The target is a bacterial Lrp/AsnC family transcriptional regulator.

Target sequence, whose residues carry no prefix: MAAKAYCLIKVKPGKAFHVFESLSKLEYVELVEAVTGPYDIIAYLKAPDFSTLGKFILENIHTLDGIAETLTCNVIEFGK

Starting antibody Fv, numbered sequentially along its heavy (H:) and light (L:) chains: VH: EVQLVESGGGLVQPGGSLRLSCAASGYTFTDYRIHWVRQAPGKGLEWIGGIRVEYGKTIFSPKFKGRFTISADTSKNTAYLQMNSLRAEDTAVYYCARSSSVTGLDYWGQGTLVTVSS VL: DIQMTQSPSSLSASVGDRVTITCRASSSIVYGLVHWYQQKPGKAPKLLIYSATSLQSGVPSRFSGSRSGTDFTLTISSLQPEDFATYYCQQSLTYYTFGQGTKVEIK

Backbone model:
């Protein structure tokens, strides 16, 4: 079963489109949307396992120019 | 069995347009991505772009942005490549192939030949 | 963008030889998302190895993949007559990029 997470992202001023576009081309990013509220971008991530997902986030998301903060929420699969 | 079948190739004049189809069967179409890859005669493989079928989100190689579009119709389990303003250098065999976030391009169609010539 | 430099561009080998093909990624962040394909003339490519080291179902065990840093290697432990083909590597981390191909010919 693939590992799934939502990554909530705050961007630096003027960087929203750049971050959005950079995320949209990444293999483990299934969907990315610019949103209103306390965060600027929400990315839905899907990878083979949570170890792989964690490394991907560290190496490929946290290193993107224009990201100010991230919060990663792992998906919980109930009862299945 | 997973099967992808391209159609719509043929001879077209420079400046013309052509739409290729990729009919998918044997799996849940929305669980996978569809990509278009071409190969000019005697040349290597060139990725054009792909679509995340469930969300309708496309991504393109920077080389092809603007002239080519990709879409999918989930009611027909079919992806499309719309090619506009065709040039002689677009002459190639065009493949569709599917992928997931892990597996690479695990199933390919047989390819369809597009020839751009006056 | 990540480029894949594949070597050699061609090689000649005899049945039974051990064959090694290498791809180098232009960035260390490829993260093992490198796949290997075999293509015979007039046919679509066929996936051999995915995620650098995983053997695709139905592919003979003489094919293997490995990674050392940004270098990815496809190995055929004992070349068979049906293995004469062109081989491609491909990265899928950001955009998809193929190597230029390696043609394996009979000596």
């Amino acid at each position: 079963m693939a590992a799934k997470a939502y990554c909530l992202i705050k961007v630096k001023p003027g960087k929203a489109f750049h971050v959005f576009e950079s995320l949209s081309k990444l293999e483990y990013v299934e969907l990315v949307e610019a949103v209103t509220g306390p965060y600027d971008i929400i990315a839905y991530l899907k990878a083979p396992d949570f170890s792989t997902l964690g490394k991907f986030i560290l190496e490929n998301i946290h290193t993107l120019d224009g990201i100010a903060e991230t919060l990663t929420c792992n998906v919980i699969e109930f009862g299945k | 069995e997973v099967q992808l079948v391209e159609s719509g190739g043929g001879l077209v004049q420079p400046g013309g347009s052509l739409r290729l189809s990729c009919a998918a069967s044997g799996y849940t179409f929305t669980d996978y991505r569809i990509h278009w890859v071409r190969q000019a005669p005697g040349k290597g493989l060139e990725w054009i772009g792909g679509i995340r079928v469930e969300y309708g989100k496309t991504i393109f190689s920077p080389k092809f942005k603007g002239r080519f579009t990709i879409s999918a119709d989930t009611s027909k389990n079919t992806a499309y490549l719309q090619m506009n303003s065709l040039r002689a250098e677009d002459t190639a065999v065009y493949y569709c192939a599917r992928s997931s976030s892990v597996t690479g391009l695990d199933y390919w169609g047989q390819g369809t030949l597009v020839t751009v010539s006056s | 963008d990540i480029q894949m430099t594949q070597s050699p561009s061609s090689l000649s080998a005899s049945v039974g030889d051990r064959v090694t093909i290498t791809c180098r990624a232009s960035s260390s962040i490829v993260y093992g998302l490198v796949h290997w394909y075999q293509q015979k003339p007039g046919k679509a490519p066929k996936l051999l190895i995915y995620s650098a080291t995983s053997l695709q179902s139905g592919v003979p065990s003489r094919f293997s993949g490995s990674r050392s840093g940004t270098d990815f290697t496809l190995t055929i432990s004992s070349l068979q007559p049906e293995d004469f083909a062109t081989y491609y590597c491909q990265q899928s981390l950001t955009y998809y990029t193929f190597g230029q191909g390696t043609k394996v010919e009979i000596k």

Every structure and binding outcome here comes from prediction, and none has been measured.

## Round 1

Relative to the starting design, is the H:S100→T + L:S92→D variant predicted to be a tighter or a looser binder? Far looser.

Both serines only graze the target's E27, and the variant cannot be placed reliably. An aspartate beside E27 may repel it, though neither mutation is tested alone. The starting design remains the template, the best design so far and the one each round builds on.

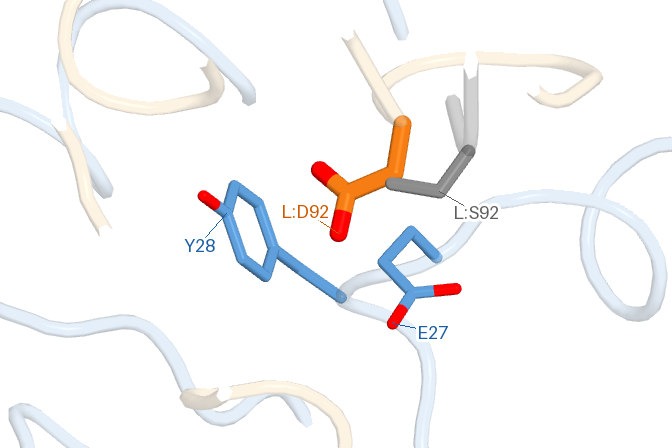
L:S92→D near E27 and Y28, with the old side chain gray, the new one orange and target residues blue. Dashes in these pictures mark polar contacts in a single prediction; some don't hold up in repeat predictions, and the text doesn't count them.

## Round 2

Is H:Y55→F a gain, a loss or a wash for predicted binding? A gain.

Phenylalanine rests against E30, L31 and Y44, just as tyrosine does, so the contacts do not explain the difference. This partly hydrophobic patch may prefer a ring without a hydroxyl. The variant becomes the template.

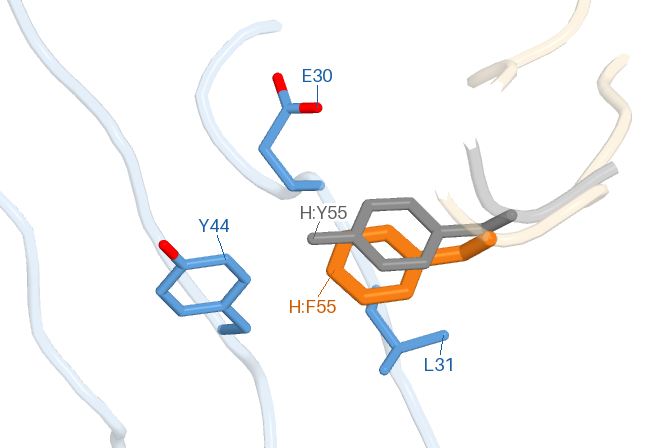
H:Y55→F beside target residues E30, L31 and Y44.

## Round 3

Is it true that H:R33→D + L:Y95→Q would impair recognition of the target? True, and severely so in the prediction.

H:R33 forms salt bridges with E27 and E30 and hydrogen-bonds to the E27 backbone, while L:Y95 lies against K25 and shares a backbone hydrogen bond with it. The variant has no dependable binding mode. Putting an acid between two glutamates is the likelier cause, but both mutations are dropped.

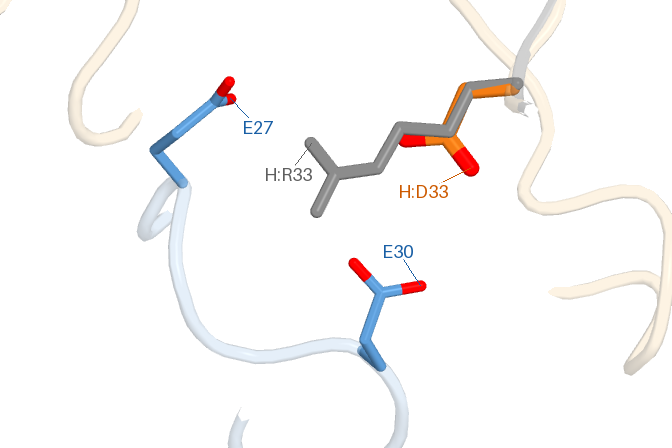
H:R33→D laid onto the template's pose, with target residues E27 and E30.

## Round 4

Is computed binding lower or higher after L:S92→H + L:Y95→W? Lower.

Histidine presses on E27, which serine only brushes. Tryptophan still lies against K25, but the backbone hydrogen bond is gone. L:V30 also loses its packing with E59, and L:Y96 with E27. The larger side chains may nudge the light-chain loops out of place, and the template stays unchanged.

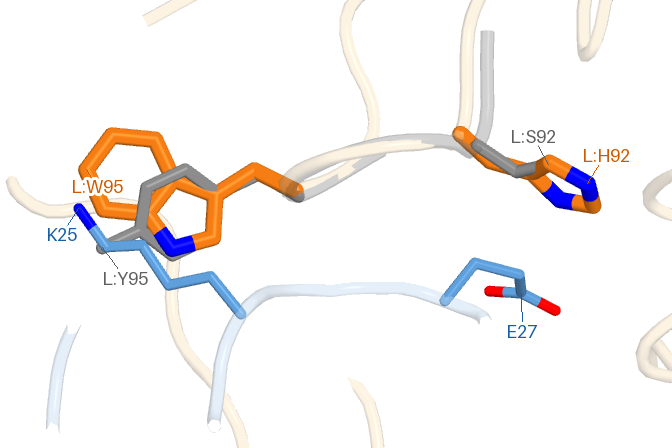
L:Y95→W and L:S92→H with target residues K25 and E27.

## Round 5

Would you expect H:R52→H + H:S101→K + L:L33→F to hold the target more firmly than the template does? No, the predicted hold is far weaker.

In the template, H:R52 hydrogen-bonds to the backbone of L26 and V29 and leans on E30. H:S101 touches Y28 and K46, and L:L33 touches E27 and Y28. No convincing complex emerges for the variant. Histidine may be too short to replace arginine, and lysine may repel K46. None of the mutations is kept.

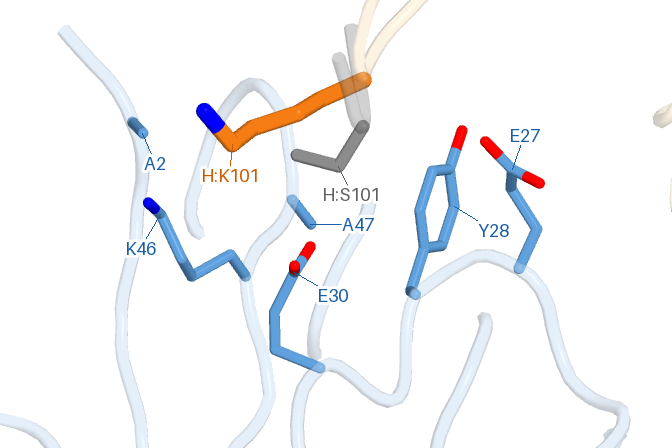
H:S101→K among target residues including Y28, E30 and K46.

## Round 6

Does H:R52→L + L:Y95→K make a tighter or a looser binder than the template? A much looser one, by prediction.

The variant finds no reliable position and is set aside. Leucine cannot supply arginine's hydrogen bonds to L26 and V29, and lysine puts a positive charge where tyrosine meets K25. Either could account for the loss.

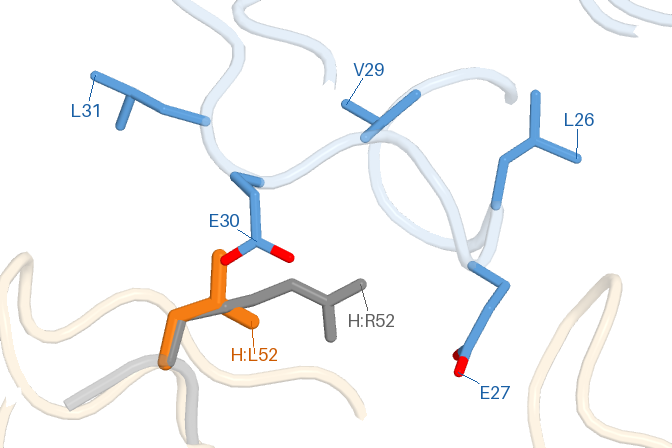
H:R52→L laid onto the template's pose, near target residues L26, V29 and E30.

## Round 7

How does H:E54→Q + L:Y95→P come out: gain, loss or wash? A large predicted loss.

H:E54 hardly reaches K46, whereas L:Y95 holds K25 through both packing and a backbone hydrogen bond. Proline removes the ring and constrains the backbone, which makes it the stronger suspect, although the variant's placement is too uncertain to show this. The template stands.

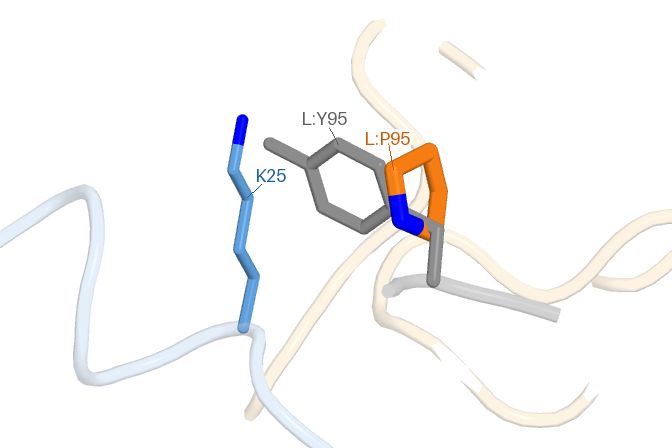
L:Y95→P laid onto the template's pose, beside target residue K25.

## Round 8

H:S101→V + H:V102→F would impair recognition of the target. True? Not true; recognition is predicted to improve.

Valine at H:101 keeps serine's contacts with Y28 and K46 and adds A47 and P48. Phenylalanine at H:102 keeps P48 and reaches M1 and A2. Elsewhere, H:R33 now packs against E27, while H:E54 comes close to the like-charged E30. Broader hydrophobic contact from this CDR-H3 pair probably outweighs that repulsion. Both mutations enter the template.

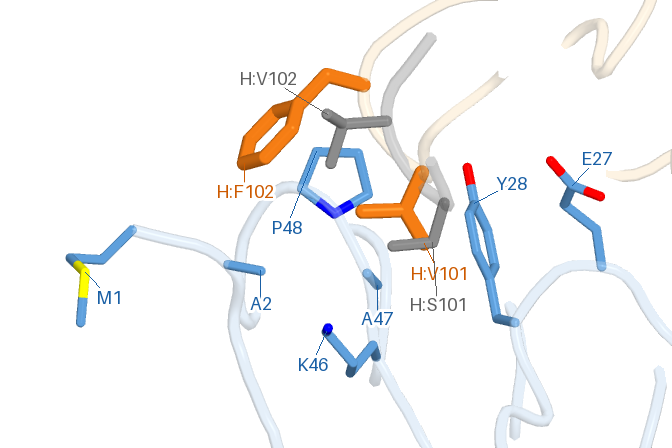
H:S101→V and H:V102→F with target residues including M1, A2, Y28 and P48.

## Round 9

After H:I59→F + L:L33→H + L:L93→E, is modelled binding lower or higher? Much lower.

H:59 trades its packing on K25 for a faint touch on S24. Glutamate at L:93 only skims L26 and E27, giving up leucine's backbone hydrogen bond with E27 and its contacts with F56 and N60. Also lost are the H:R33 salt bridge to E27, the H:R52 bond to the E27 backbone and the H:V101 contact with P48.

Histidine at L:33 keeps its packing and adds hydrogen bonds to E27 and Y28, while H:K65 pairs with E21 and L:Y31 bonds to N60. These additions apparently cannot repay the disruption around E27, and the template is retained.

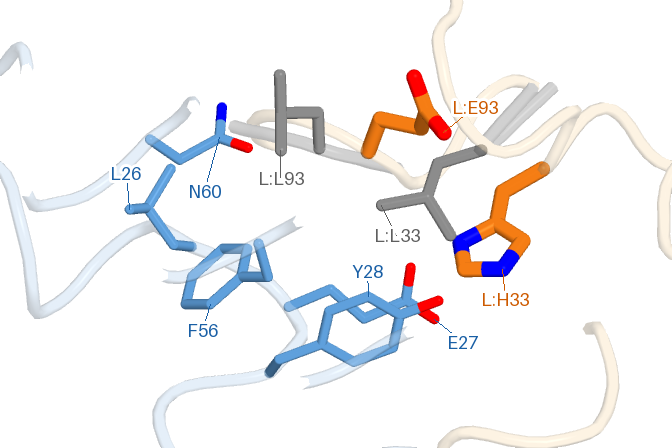
L:L93→E and L:L33→H with target residues L26, E27, Y28, F56 and N60.

## Round 10

Does H:R52→Y + L:S92→Y + L:L93→S leave the target more firmly bound? No, it is predicted to be bound far less firmly.

The template's H:R52 bonds to the backbone of L26, E27 and V29, a pattern tyrosine cannot reproduce. A ring at L:92 may crowd E27, and serine at L:93 offers little surface to F56 and N60. With no trustworthy structure and three changes at once, these causes cannot be separated. All three are discarded.

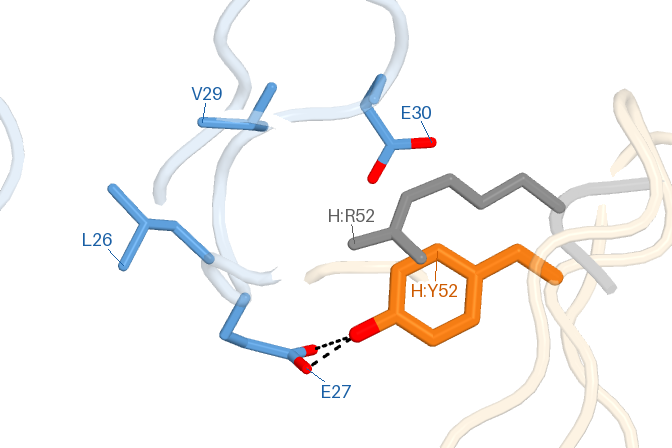
H:R52→Y with target residues L26, E27, V29 and E30.

## Round 11

Compared with the template, is H:K57→R + H:I59→L expected to bind more tightly or more loosely? More tightly.

Lysine at H:57 touches L31 and forms a salt bridge with E33. Arginine gives up that bridge but hydrogen-bonds to the backbone of S24, V29 and E30, resting against S24 and L31. Leucine at H:59 meets K25 as isoleucine does.

Nearby, H:R52 gains a salt bridge with E30, H:E54 no longer sits close to that acid, and H:F55 stops packing on it. Arginine's multiple donors seem well suited to this exposed backbone, though the gain belongs to the pair. Both join the template.

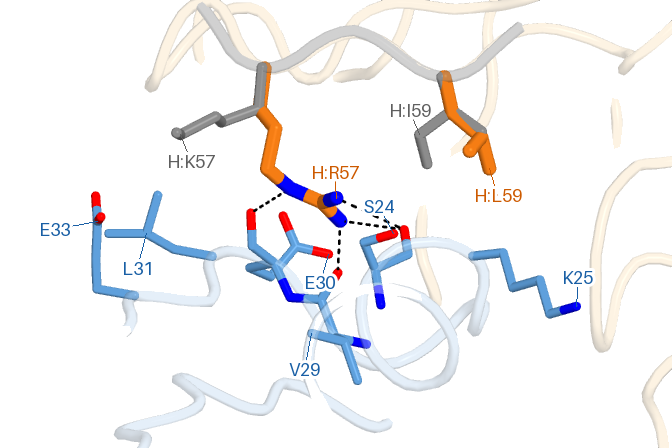
H:K57→R and H:I59→L with target residues S24, K25, V29, E30, L31 and E33.

## Round 12

Would it be true to say that H:R33→Y + H:L59→V + L:L93→S impairs recognition? Yes, predicted recognition falls sharply.

Tyrosine removes the charge that pairs with E27 and E30, valine shortens the side chain facing K25, and serine replaces the leucine lying on F56 and N60. Any of these may contribute, since the variant yields no credible complex to inspect. The template is unchanged.

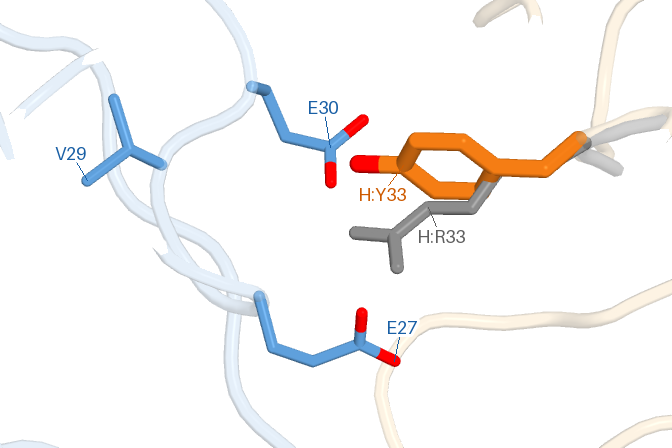
H:R33→Y laid onto the template's pose, with target residues E27, V29 and E30.

## Round 13

Is predicted binding lower or higher with H:E54→S + L:S92→V? Neither; it is essentially the same.

H:54 loses its marginal touch on K46, while valine at L:92 makes fuller contact with E27 than serine does. The effects may be small or may cancel. Neither mutation is carried forward from this round.

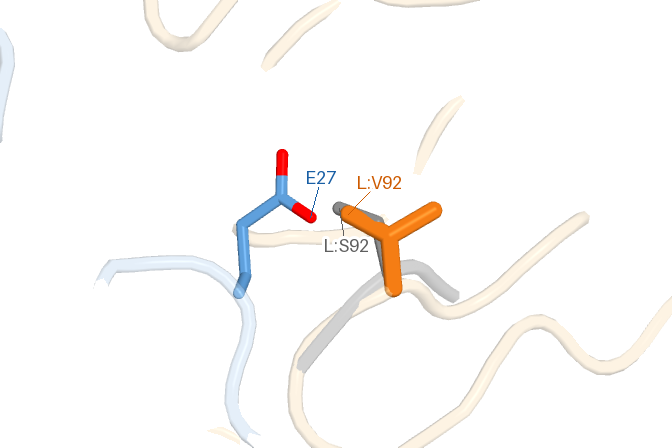
L:S92→V beside target residue E27.

## Round 14

Is L:S92→T + L:Y95→F a gain, a loss or a wash? A wash, as computed.

Threonine grazes E27 just as serine does. Phenylalanine preserves both the packing and the backbone hydrogen bond with K25, suggesting that the tyrosine hydroxyl is dispensable. The template stays as it is.

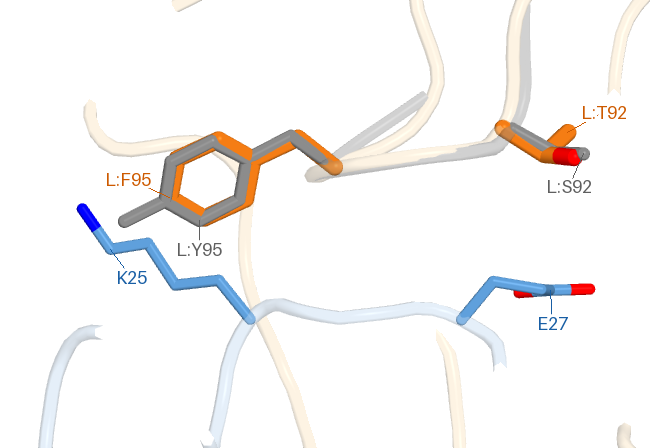
L:Y95→F and L:S92→T with target residues K25 and E27.

## Round 15

Does H:L105→M + L:Y31→S + L:S92→V grip the target more firmly than the template does? Yes, more firmly in the prediction.

Neither H:105 nor L:31 has a steady target contact in the template or the variant. Valine at L:92 settles against E27, while L:Y96 loses its packing there but keeps its hydrogen bond. The same valine brings no net gain alongside H:E54→S in round 13, so the contacts leave this improvement unexplained. All three mutations are kept.

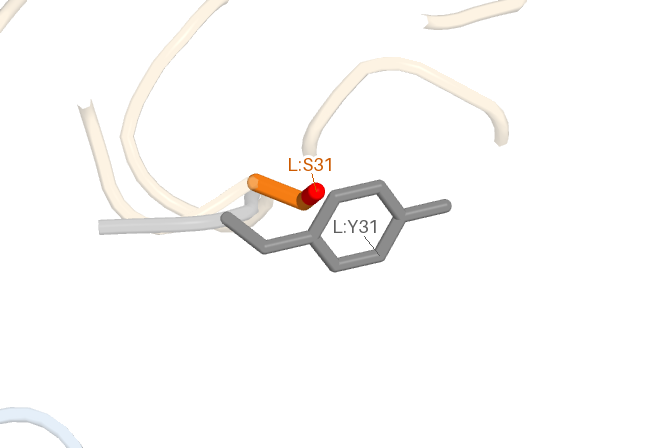
L:Y31→S, with no target residue close enough to draw.

## What the target wants

The round 15 variant is the best design overall and is predicted to bind far better than the start, with a confidently modelled interface. It carries H:Y55→F + H:K57→R + H:I59→L + H:S101→V + H:V102→F + H:L105→M + L:Y31→S + L:S92→V.

Final sequence: VH: EVQLVESGGGLVQPGGSLRLSCAASGYTFTDYRIHWVRQAPGKGLEWIGGIRVEFGRTLFSPKFKGRFTISADTSKNTAYLQMNSLRAEDTAVYYCARSSVFTGMDYWGQGTLVTVSS VL: DIQMTQSPSSLSASVGDRVTITCRASSSIVSGLVHWYQQKPGKAPKLLIYSATSLQSGVPSRFSGSRSGTDFTLTISSLQPEDFATYYCQQVLTYYTFGQGTKVEIK

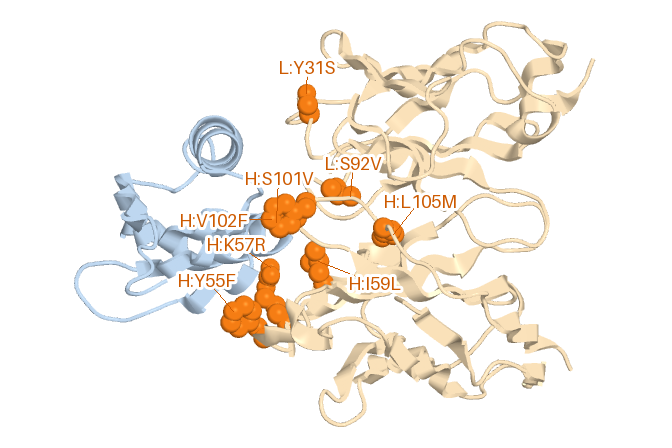
The whole final complex, with the target pale blue, the binder pale orange and side chains that differ from the start as orange spheres.

The predictions favor arginines facing the target's S24 to E30 stretch. H:R33 pairs with E27 and E30, H:R52 with E30, and both join H:R57 in hydrogen-bonding to the target backbone. The light chain adds backbone bonds from L:L93 to E27 and L:Y95 to K25, plus a hydrogen bond from L:Y96 to E27.

Around this polar centre, they favor hydrophobic side chains: phenylalanine at H:55 against L31 and Y44, leucine or isoleucine at H:59 against K25, and valine and phenylalanine at H:101 and H:102 around P48. Leucines suit L:33, beside Y28, and L:93, beside F56. L:95 accepts tyrosine or phenylalanine, and L:92 a small, uncharged residue.

They argue against replacing H:R33 or H:R52, making L:93 polar, putting an acid or a ring at L:92, or moving L:95 to tryptophan or the nonaromatic residues tried. Each of those warnings rests on combined mutations, so it reflects a recurring pattern rather than an isolated effect.